An aspartate on a helix of the target, a putative nucleotidyltransferase from Streptococcus, meets both chains of the starting antibody Fv at once. It lies on a surface rich in acidic and amide side chains. Every structure and binding effect described here is computed, and none is measured.

Target: MLHHYLNTARTQMNKYLSGDKVKPKKYFYALRPILACRWIEKYHSIPPILFDDLVKELLPDEMKEHVSRLLDIKINSPEGMEIEPIKPIQDYILDNIQELDAYIQNVTEEKKEWETLNQFFLEELGHD

Starting antibody: VH: QVQLQQSDAELVKPGASVKISCKASGYSFTARYMHWVKQKPEQGLEWIGYIDTRNGMTKYNEKFKGKATLTADKSSSTAYMQLNSLTSEDSAVYFCKMPSTRYWGQGTTLTVSS VL: DIVMTQSQKFMSTSLGNRVSVTCKASQNIDDRVAWFQQKPGQSPKTLIYSARFRASGVPDRFTGSGSGTDFTLTINNVQSEDLAEYFCQQYYSNPPTFGGGTKLEIK

A model of the two together, with the target as the first chain:
């Protein structure tokens, strides 16, 4: 589940948010999976469906003004309108992708360590 | 405005310990990991580890396990790195960095000299 | 550990020129490369992450490219304030590791 959300966010960044002009709605396609990952990291449960619930619980206070302005642009602009990149939001997404990559890697290493210990324990029991 | 303010330069003797602070402002301290990086002239930059400031979970570069201990105080928005059993090899500039790719503290110079 | 190699330790150029700083990874790291600028007496600043994304506040004359093992930071229209050391860093696998740096001089 974490891998899926993180890959979705990375794909949106690479495909739609790397150019000189971006569509406002594409930011939400990256932000939603990022916040879903943060929910799973914090609560180990299925994330809420509503973006507002994710934002309320997980979006840092310093990002709230940026996302609010992005939402205003999306609501008040023609479908398909392009804007200049919003660098603070881009930075937030990319920083979170890097941190969540590190989190997933750490969780995977812990699982391998437990599997190794279980193997050793079973071998010790087998000798007895 | 995001700012990471580190403690002042330290001059210490071999065998001592030191605790470097990194006070964060301008963002939600618990929303991001805090990373620590060592820089020596000619040796370049080395990643020491990170701390999840929400719950205190840490990850260390194997090279620095036992040397560095990372902690955080949510009430003061301050991260700490303690370095133990100091030798001349620990003489370096140490940076806190948050988020992992963007904001760096100003650096704290540590000199270990007899 | 993944080794990041910057084969040129020093580069010299003139104002307005284009310069490219290269970095090679010891294995495939996809696009998980960051570039940092460190001016004399200052802390590093992030220029690029994910091989090609400019951080906020970074001028358009800085561009990043590459994937896999070979990565390039290109500085177009070099300015006097670009006098600095440039580092690549991989964050594909723990521990994150840095290149040895490339010092850019302006003639």
């Amino acid at each position: 589940m974490l891998h899926h959300y993180l890959n979705t966010a990375r794909t949106q960044m690479n495909k739609y948010l790397s150019g000189d002009k971006v569509k406002p709605k594409k930011y939400f396609y990256a932000l939603r999976p990022i916040l879903a990952c943060r929910w799973i990291e914090k609560y180990h449960s299925i994330p809420p469906i509503l973006f507002d619930d994710l934002v309320k619980e997980l979006l840092p206070d310093e990002m709230k003004e940026h996302v609010s302005r992005l939402l205003d642009i999306k609501i008040n602009s023609p479908e398909g309108m392009e804007i200049e990149p919003i660098k603070p939001i881009q930075d937030y997404i990319l920083d979170n992708i890097q941190e969540l990559d590190a989190y997933i890697q750490n969780v995977t290493e812990e699982k391998k360590e437990w599997e190794t210990l279980n193997q050793f324990f079973l071998e010790e029991l087998g000798h007895d | 405005q995001v700012q990471l303010q580190q403690s002042d330069a330290e001059l210490v003797k071999p065998g001592a310990s030191v605790k470097i602070s990194c006070k964060a402002s301008g963002y939600s301290f618990t929303a991001r990991y805090m990373h620590w990086v060592k820089q020596k002239p000619e040796q370049g930059l080395e990643w020491i580890g990170y701390i999840d400031t929400r719950n205190g979970m840490t990850k260390y570069n194997e090279k620095f396990k036992g040397k560095a201990t990372l902690t955080a105080d949510k009430s003061s928005s301050t991260a700490y790195m303690q370095l133990n059993s100091l030798t001349s090899e620990d003489s370096a500039v140490y940076f806190c960095k948050m988020p992992s790719t963007r904001y760096w503290g100003q650096g704290t110079t540590l000199t270990v000299s007899s | 550990d993944i080794v990041m190699t910057q084969s040129q330790k020093f580069m010299s150029t003139s104002l307005g020129n284009r310069v490219s700083v290269t970095c090679k990874a010891s294995q495939n790291i996809d696009d998980r490369v960051a570039w940092f600028q460190q001016k004399p007496g200052q802390s590093p600043k992030t220029l690029i992450y994910s091989a090609r994304f400019r951080a906020s506040g970074v001028p358009d004359r800085f561009t990043g490219s590459g994937s896999g093992t070979d990565f390039t930071l290109t500085i177009n229209n070099v300015q006097s304030e670009d006098l600095a050391e440039y580092f690549c860093q991989q964050y594909y696998s723990n521990p994150p590791t840095f290149g040895g740096g490339t010092k850019l001089e302006i003639k």

Numbering runs sequentially along each chain. Antibody residues are labelled heavy or light; unlabelled ones, like that aspartate, D91, are the target's. The template is the best design so far.

We begin with heavy P99R + light Y49F + light S56F. The proline rests against D95, the tyrosine against D91 and L94, and both light residues hydrogen-bond to D91. For this design, the model expects binding to fall sharply. No reliable pose emerges. Removing two hydroxyls from D91 may contribute, as may the added bulk.

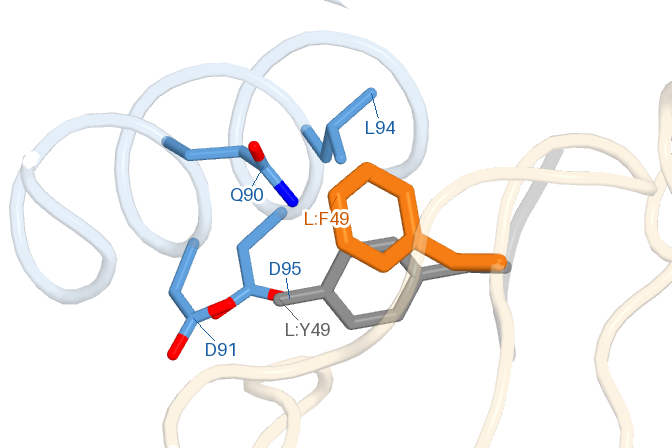
Light Y49F laid onto the template's pose near D91 and L94, with the old side chain gray, the new one orange and target residues blue. Only one of the repeated predictions is pictured each time, with dashes for its possible hydrogen bonds; the text follows the consensus of the predictions, so the two can differ.

In light R32H + light Y91N, the arginine being replaced pairs with D101, close to R10, and the tyrosine lies against Q98. With these edits, predicted binding weakens greatly. The antibody cannot be placed with confidence. Histidine is short and mostly neutral, so it probably replaces the salt bridge poorly.

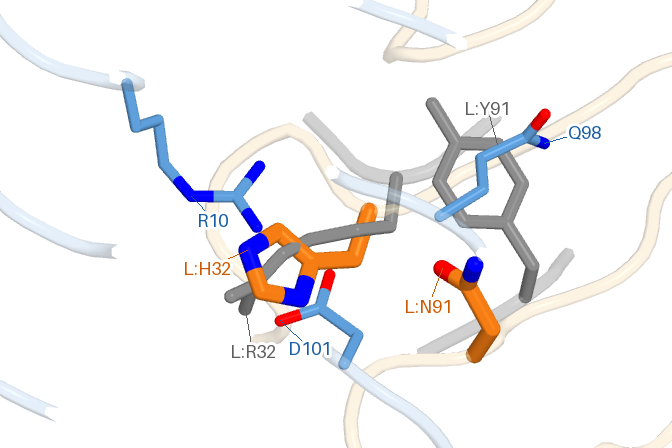
Light R32H + light Y91N beside R10, Q98 and D101.

Light Y49W + light Y91K revisits the tyrosines that touch D91, L94 and Q98. The predicted outcome for engagement of the target is essentially no change. The pose shifts: the tryptophan covers L94, I97 and Q98, while the lysine finds no steady partner. New contacts, including heavy F29 against P60, may offset those lost. The starting design remains the template.

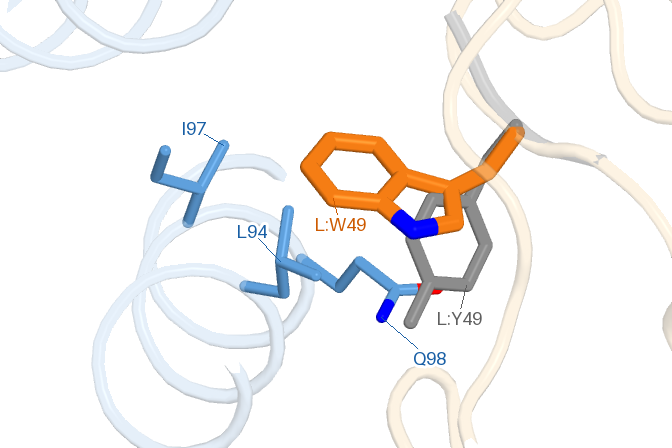
Light Y49W with L94, I97 and Q98, the old antibody laid onto the new pose.

Heavy D52Y + light F53W replaces an aspartate close to the like-charged E41 and a phenylalanine against M13, S18 and L94. Here the model expects binding to rise. The tyrosine leans on E41 and hydrogen-bonds to it, and the tryptophan additionally reaches L17 and Q90. Relieved repulsion and broader nonpolar contact could each help. Both edits enter the template.

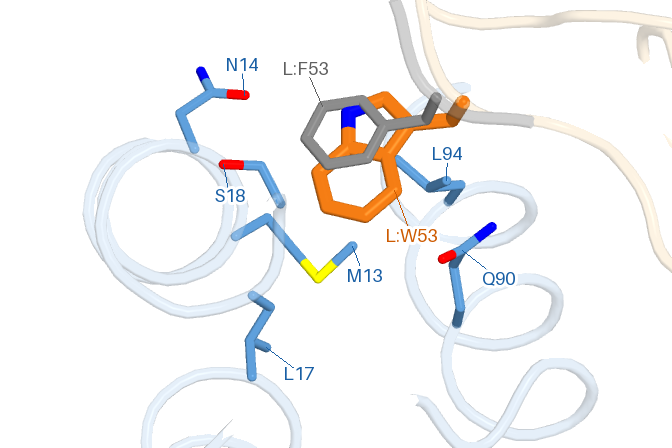
Light F53W among M13, L17, S18, Q90 and L94.

Heavy S28N + heavy S100G + light R32T alters serines that hydrogen-bond to E62 and touch Q98, along with the partner of D101. With this combination, predicted binding is much weaker. There is no trustworthy pose to inspect, though threonine clearly cannot supply a charge for D101.

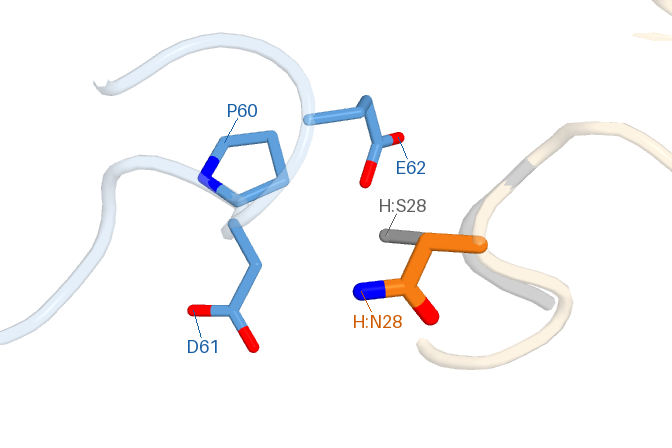
Heavy S28N beside P60, D61 and E62.

Consider heavy P99A + light R32N + light R54Q. The proline touches D95 and E99, light R32 pairs with D101, and light R54 bonds through backbone to K87 and Q90, despite sharing K87's charge. The predicted outcome is a loss. The glutamine hydrogen-bonds to K87, but the alanine only grazes the target and the asparagine has no steady contact. Losing the salt bridge and packing probably outweighs any relief near K87.

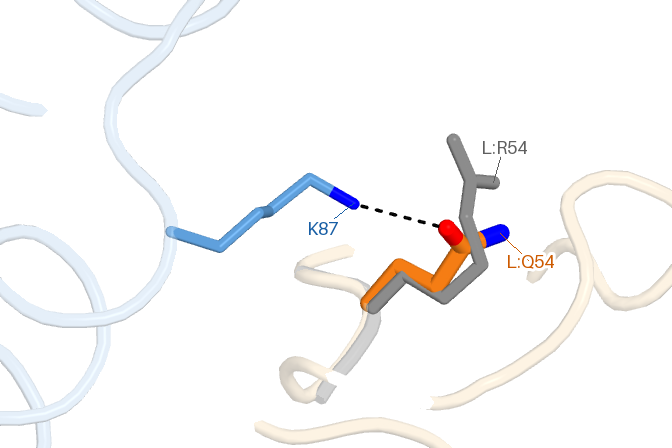
Light R54Q next to K87.

Heavy S28E + heavy R32A + heavy S100T changes the residues that bond to E62, pair with E99 and touch Q98, respectively. The model expects binding to drop steeply. It offers no confident pose. An acid placed beside E62 and a positive charge withdrawn from E99 both seem ill suited to this acidic surface.

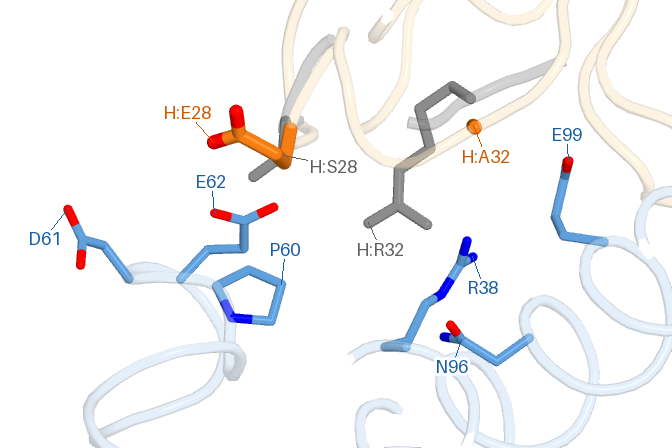
Heavy S28E + heavy R32A near R38, E62 and E99.

In heavy T30P + heavy T101G, the first threonine has no steady target contact, while the second touches and hydrogen-bonds to Q98. With the pair, predicted binding weakens markedly. No dependable pose results. Proline restricts a backbone and glycine loosens it, so altered loop shapes may matter alongside the missing hydroxyl at Q98.

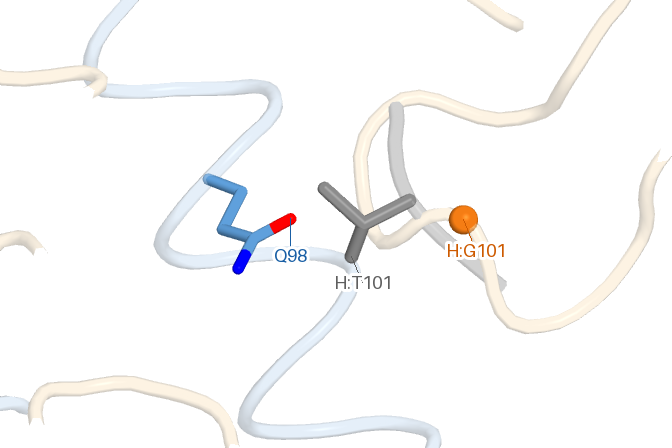
Heavy T101G beside Q98.

Heavy R32Y + heavy Y52R + light S56Y replaces the salt bridge partner of E99 and hydrogen-bond partners of E41 and D91. The computed effect on engagement is a loss. The new arginine pairs with E41, while the tyrosines settle against D95 and E99 (heavy) and K87 (light). One new salt bridge apparently cannot repay the bonds surrendered.

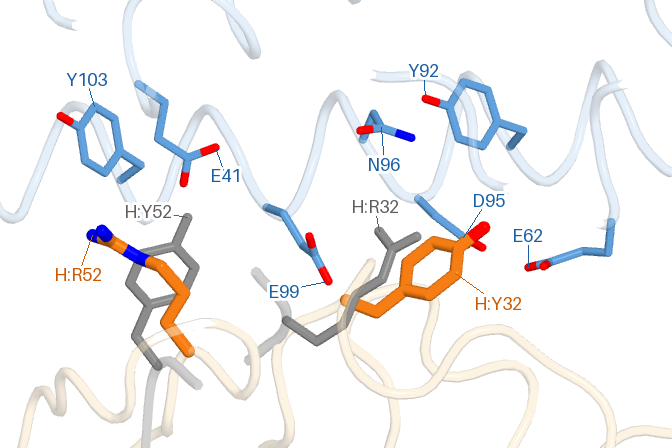
Heavy R32Y + heavy Y52R with E41, D95 and E99.

Heavy Y52S + heavy S100A + light R52W edits the tyrosine on E41, the serine on Q98 and an arginine bonded to N14. For these edits, the model expects binding to fall. The alanine contacts D95 and Q98 and the tryptophan N14 and S18, but the new serine holds nothing steadily. It is probably too short to reach E41.

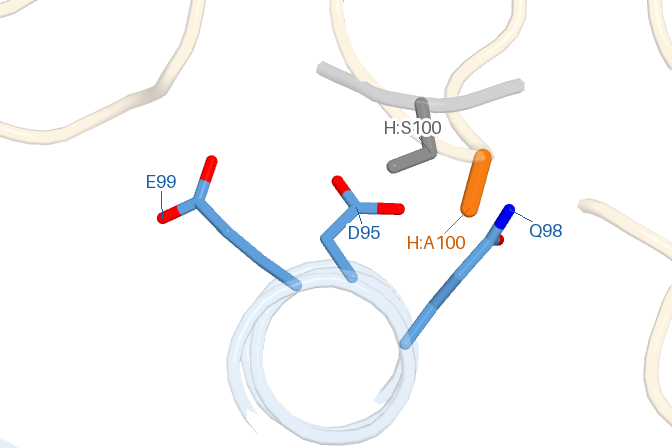
Heavy S100A near D95, Q98 and E99.

Heavy Y27K + heavy K59Y exchanges a tyrosine hydrogen-bonded to D95 and a lysine paired with E109. With this exchange, predicted binding weakens severely. The new lysine finds no lasting partner, and the new tyrosine merely rests on E109. Positive charge seems useful only where it actually meets an acid.

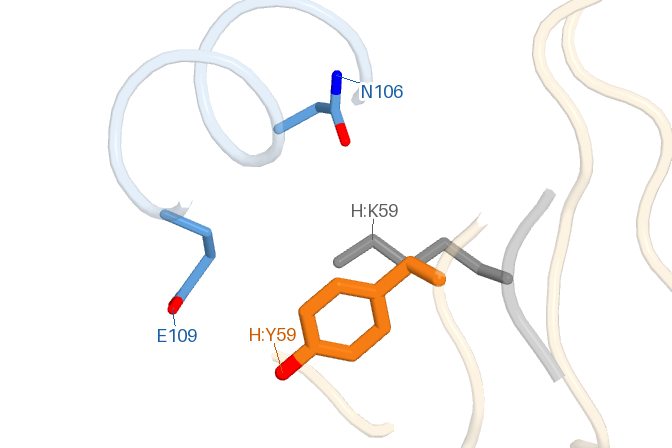
Heavy K59Y beside N106 and E109.

Heavy Y27F + light Y92D removes the hydroxyl bonded to D95 and changes a residue whose backbone bonds to Q105. The predicted outcome is reduced engagement. The phenylalanine just brushes E62, and the aspartate Q105. Both lost bonds may count, and the second shows how a side-chain edit can accompany the loss of a backbone contact.

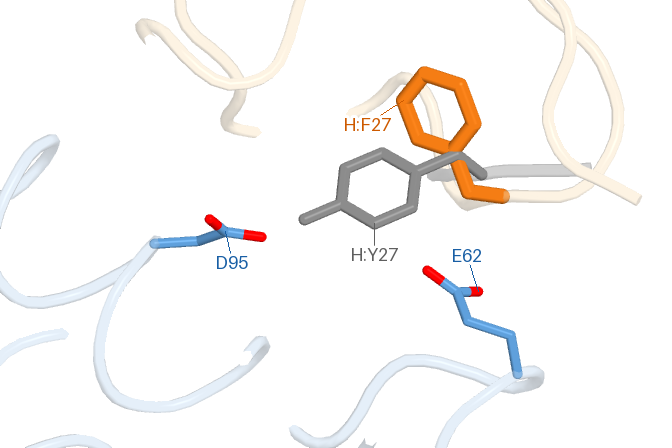
Heavy Y27F with E62 and D95.

In heavy R32Y + heavy Y33F, the arginine pairs with E99, and the tyrosine touches E99 and A102 while bonding to N106 and the backbone of Y103. The model expects binding to decline. Both new rings lie against E99, and the phenylalanine keeps a backbone bond to it. Packing seemingly fails to replace the side chains' polar contacts.

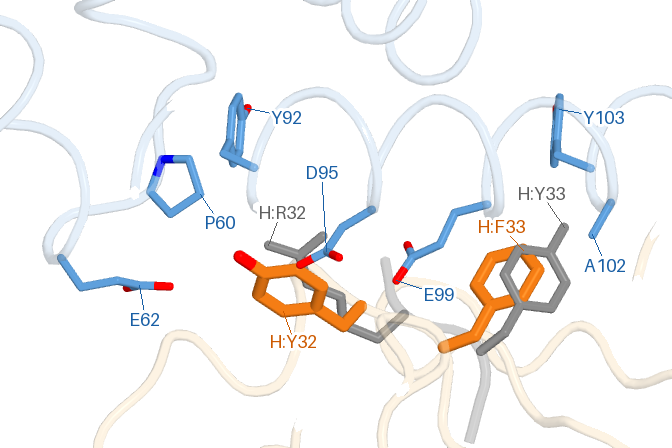
Heavy R32Y + heavy Y33F near E99, A102 and Y103.

Heavy A31G + heavy M57S + heavy P99T changes an alanine backbone-bonded to R38, a methionine on N106 and the proline on D95 and E99. With these three, predicted binding improves. The glycine keeps the R38 bond, and the serine hardly reaches E110. The threonine touches A102 and bonds through its backbone to E99, perhaps because, unlike proline, it has an amide hydrogen. Heavy R32 loses its salt bridge, and no edit can be credited alone. All three enter the template.

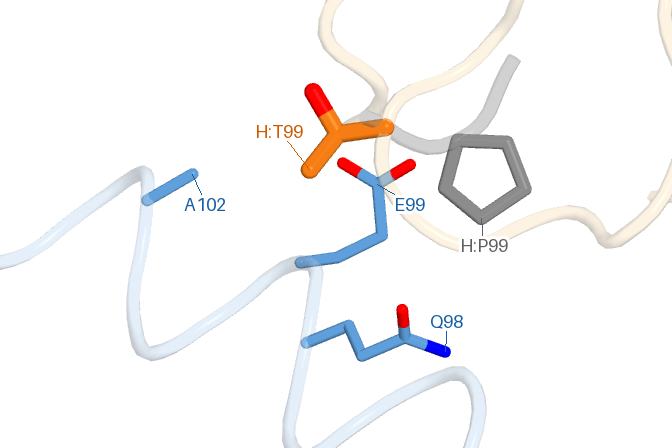
Heavy P99T with Q98, E99 and A102, the old antibody laid onto the new pose.

Heavy Y27S + light R32K replaces the tyrosine bonded to D95 and the arginine paired with D101. The predicted outcome is about even. The serine bonds to E62 instead, and the lysine preserves the salt bridge, suggesting that either long, positive side chain can serve D101. The template stays.

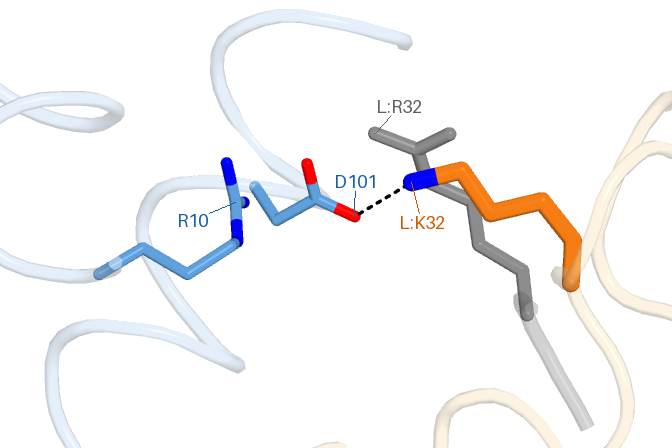
Light R32K beside R10 and D101.

The best design therefore carries heavy A31G + heavy D52Y + heavy M57S + heavy P99T + light F53W. It is predicted to bind far better than the start, with moderate confidence in the modelled interface.

Final antibody: VH: QVQLQQSDAELVKPGASVKISCKASGYSFTGRYMHWVKQKPEQGLEWIGYIYTRNGSTKYNEKFKGKATLTADKSSSTAYMQLNSLTSEDSAVYFCKMTSTRYWGQGTTLTVSS VL: DIVMTQSQKFMSTSLGNRVSVTCKASQNIDDRVAWFQQKPGQSPKTLIYSARWRASGVPDRFTGSGSGTDFTLTINNVQSEDLAEYFCQQYYSNPPTFGGGTKLEIK

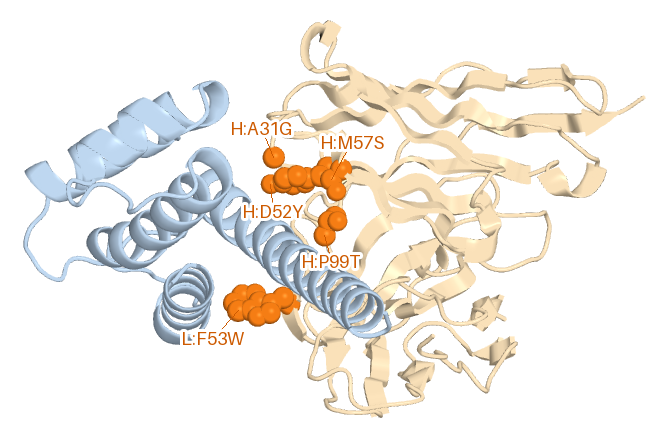
The final complex, with the target pale blue, the antibody pale orange and side chains that differ from the start as orange spheres.

What does this target want? Edits always come in groups here, so lessons about single positions are inferences. The predictions favor well-placed positive charges: arginine or lysine at light 32 for D101, heavy R102 for D91 and D95, heavy R54 for E41, and heavy K59 near E109 and E113. They favor tyrosine at heavy 52 against E41, tryptophan at light 53 over M13 and L94, and threonine at heavy 99 beside E99 and A102. They also favor keeping heavy R32 and heavy Y33 along that helix, with hydroxyl side chains at heavy 27, heavy 28 and light 56.

The predictions disfavor acids facing E41 or E62, neutral residues facing D101, and trading established hydrogen bonds or salt bridges for aromatic packing alone.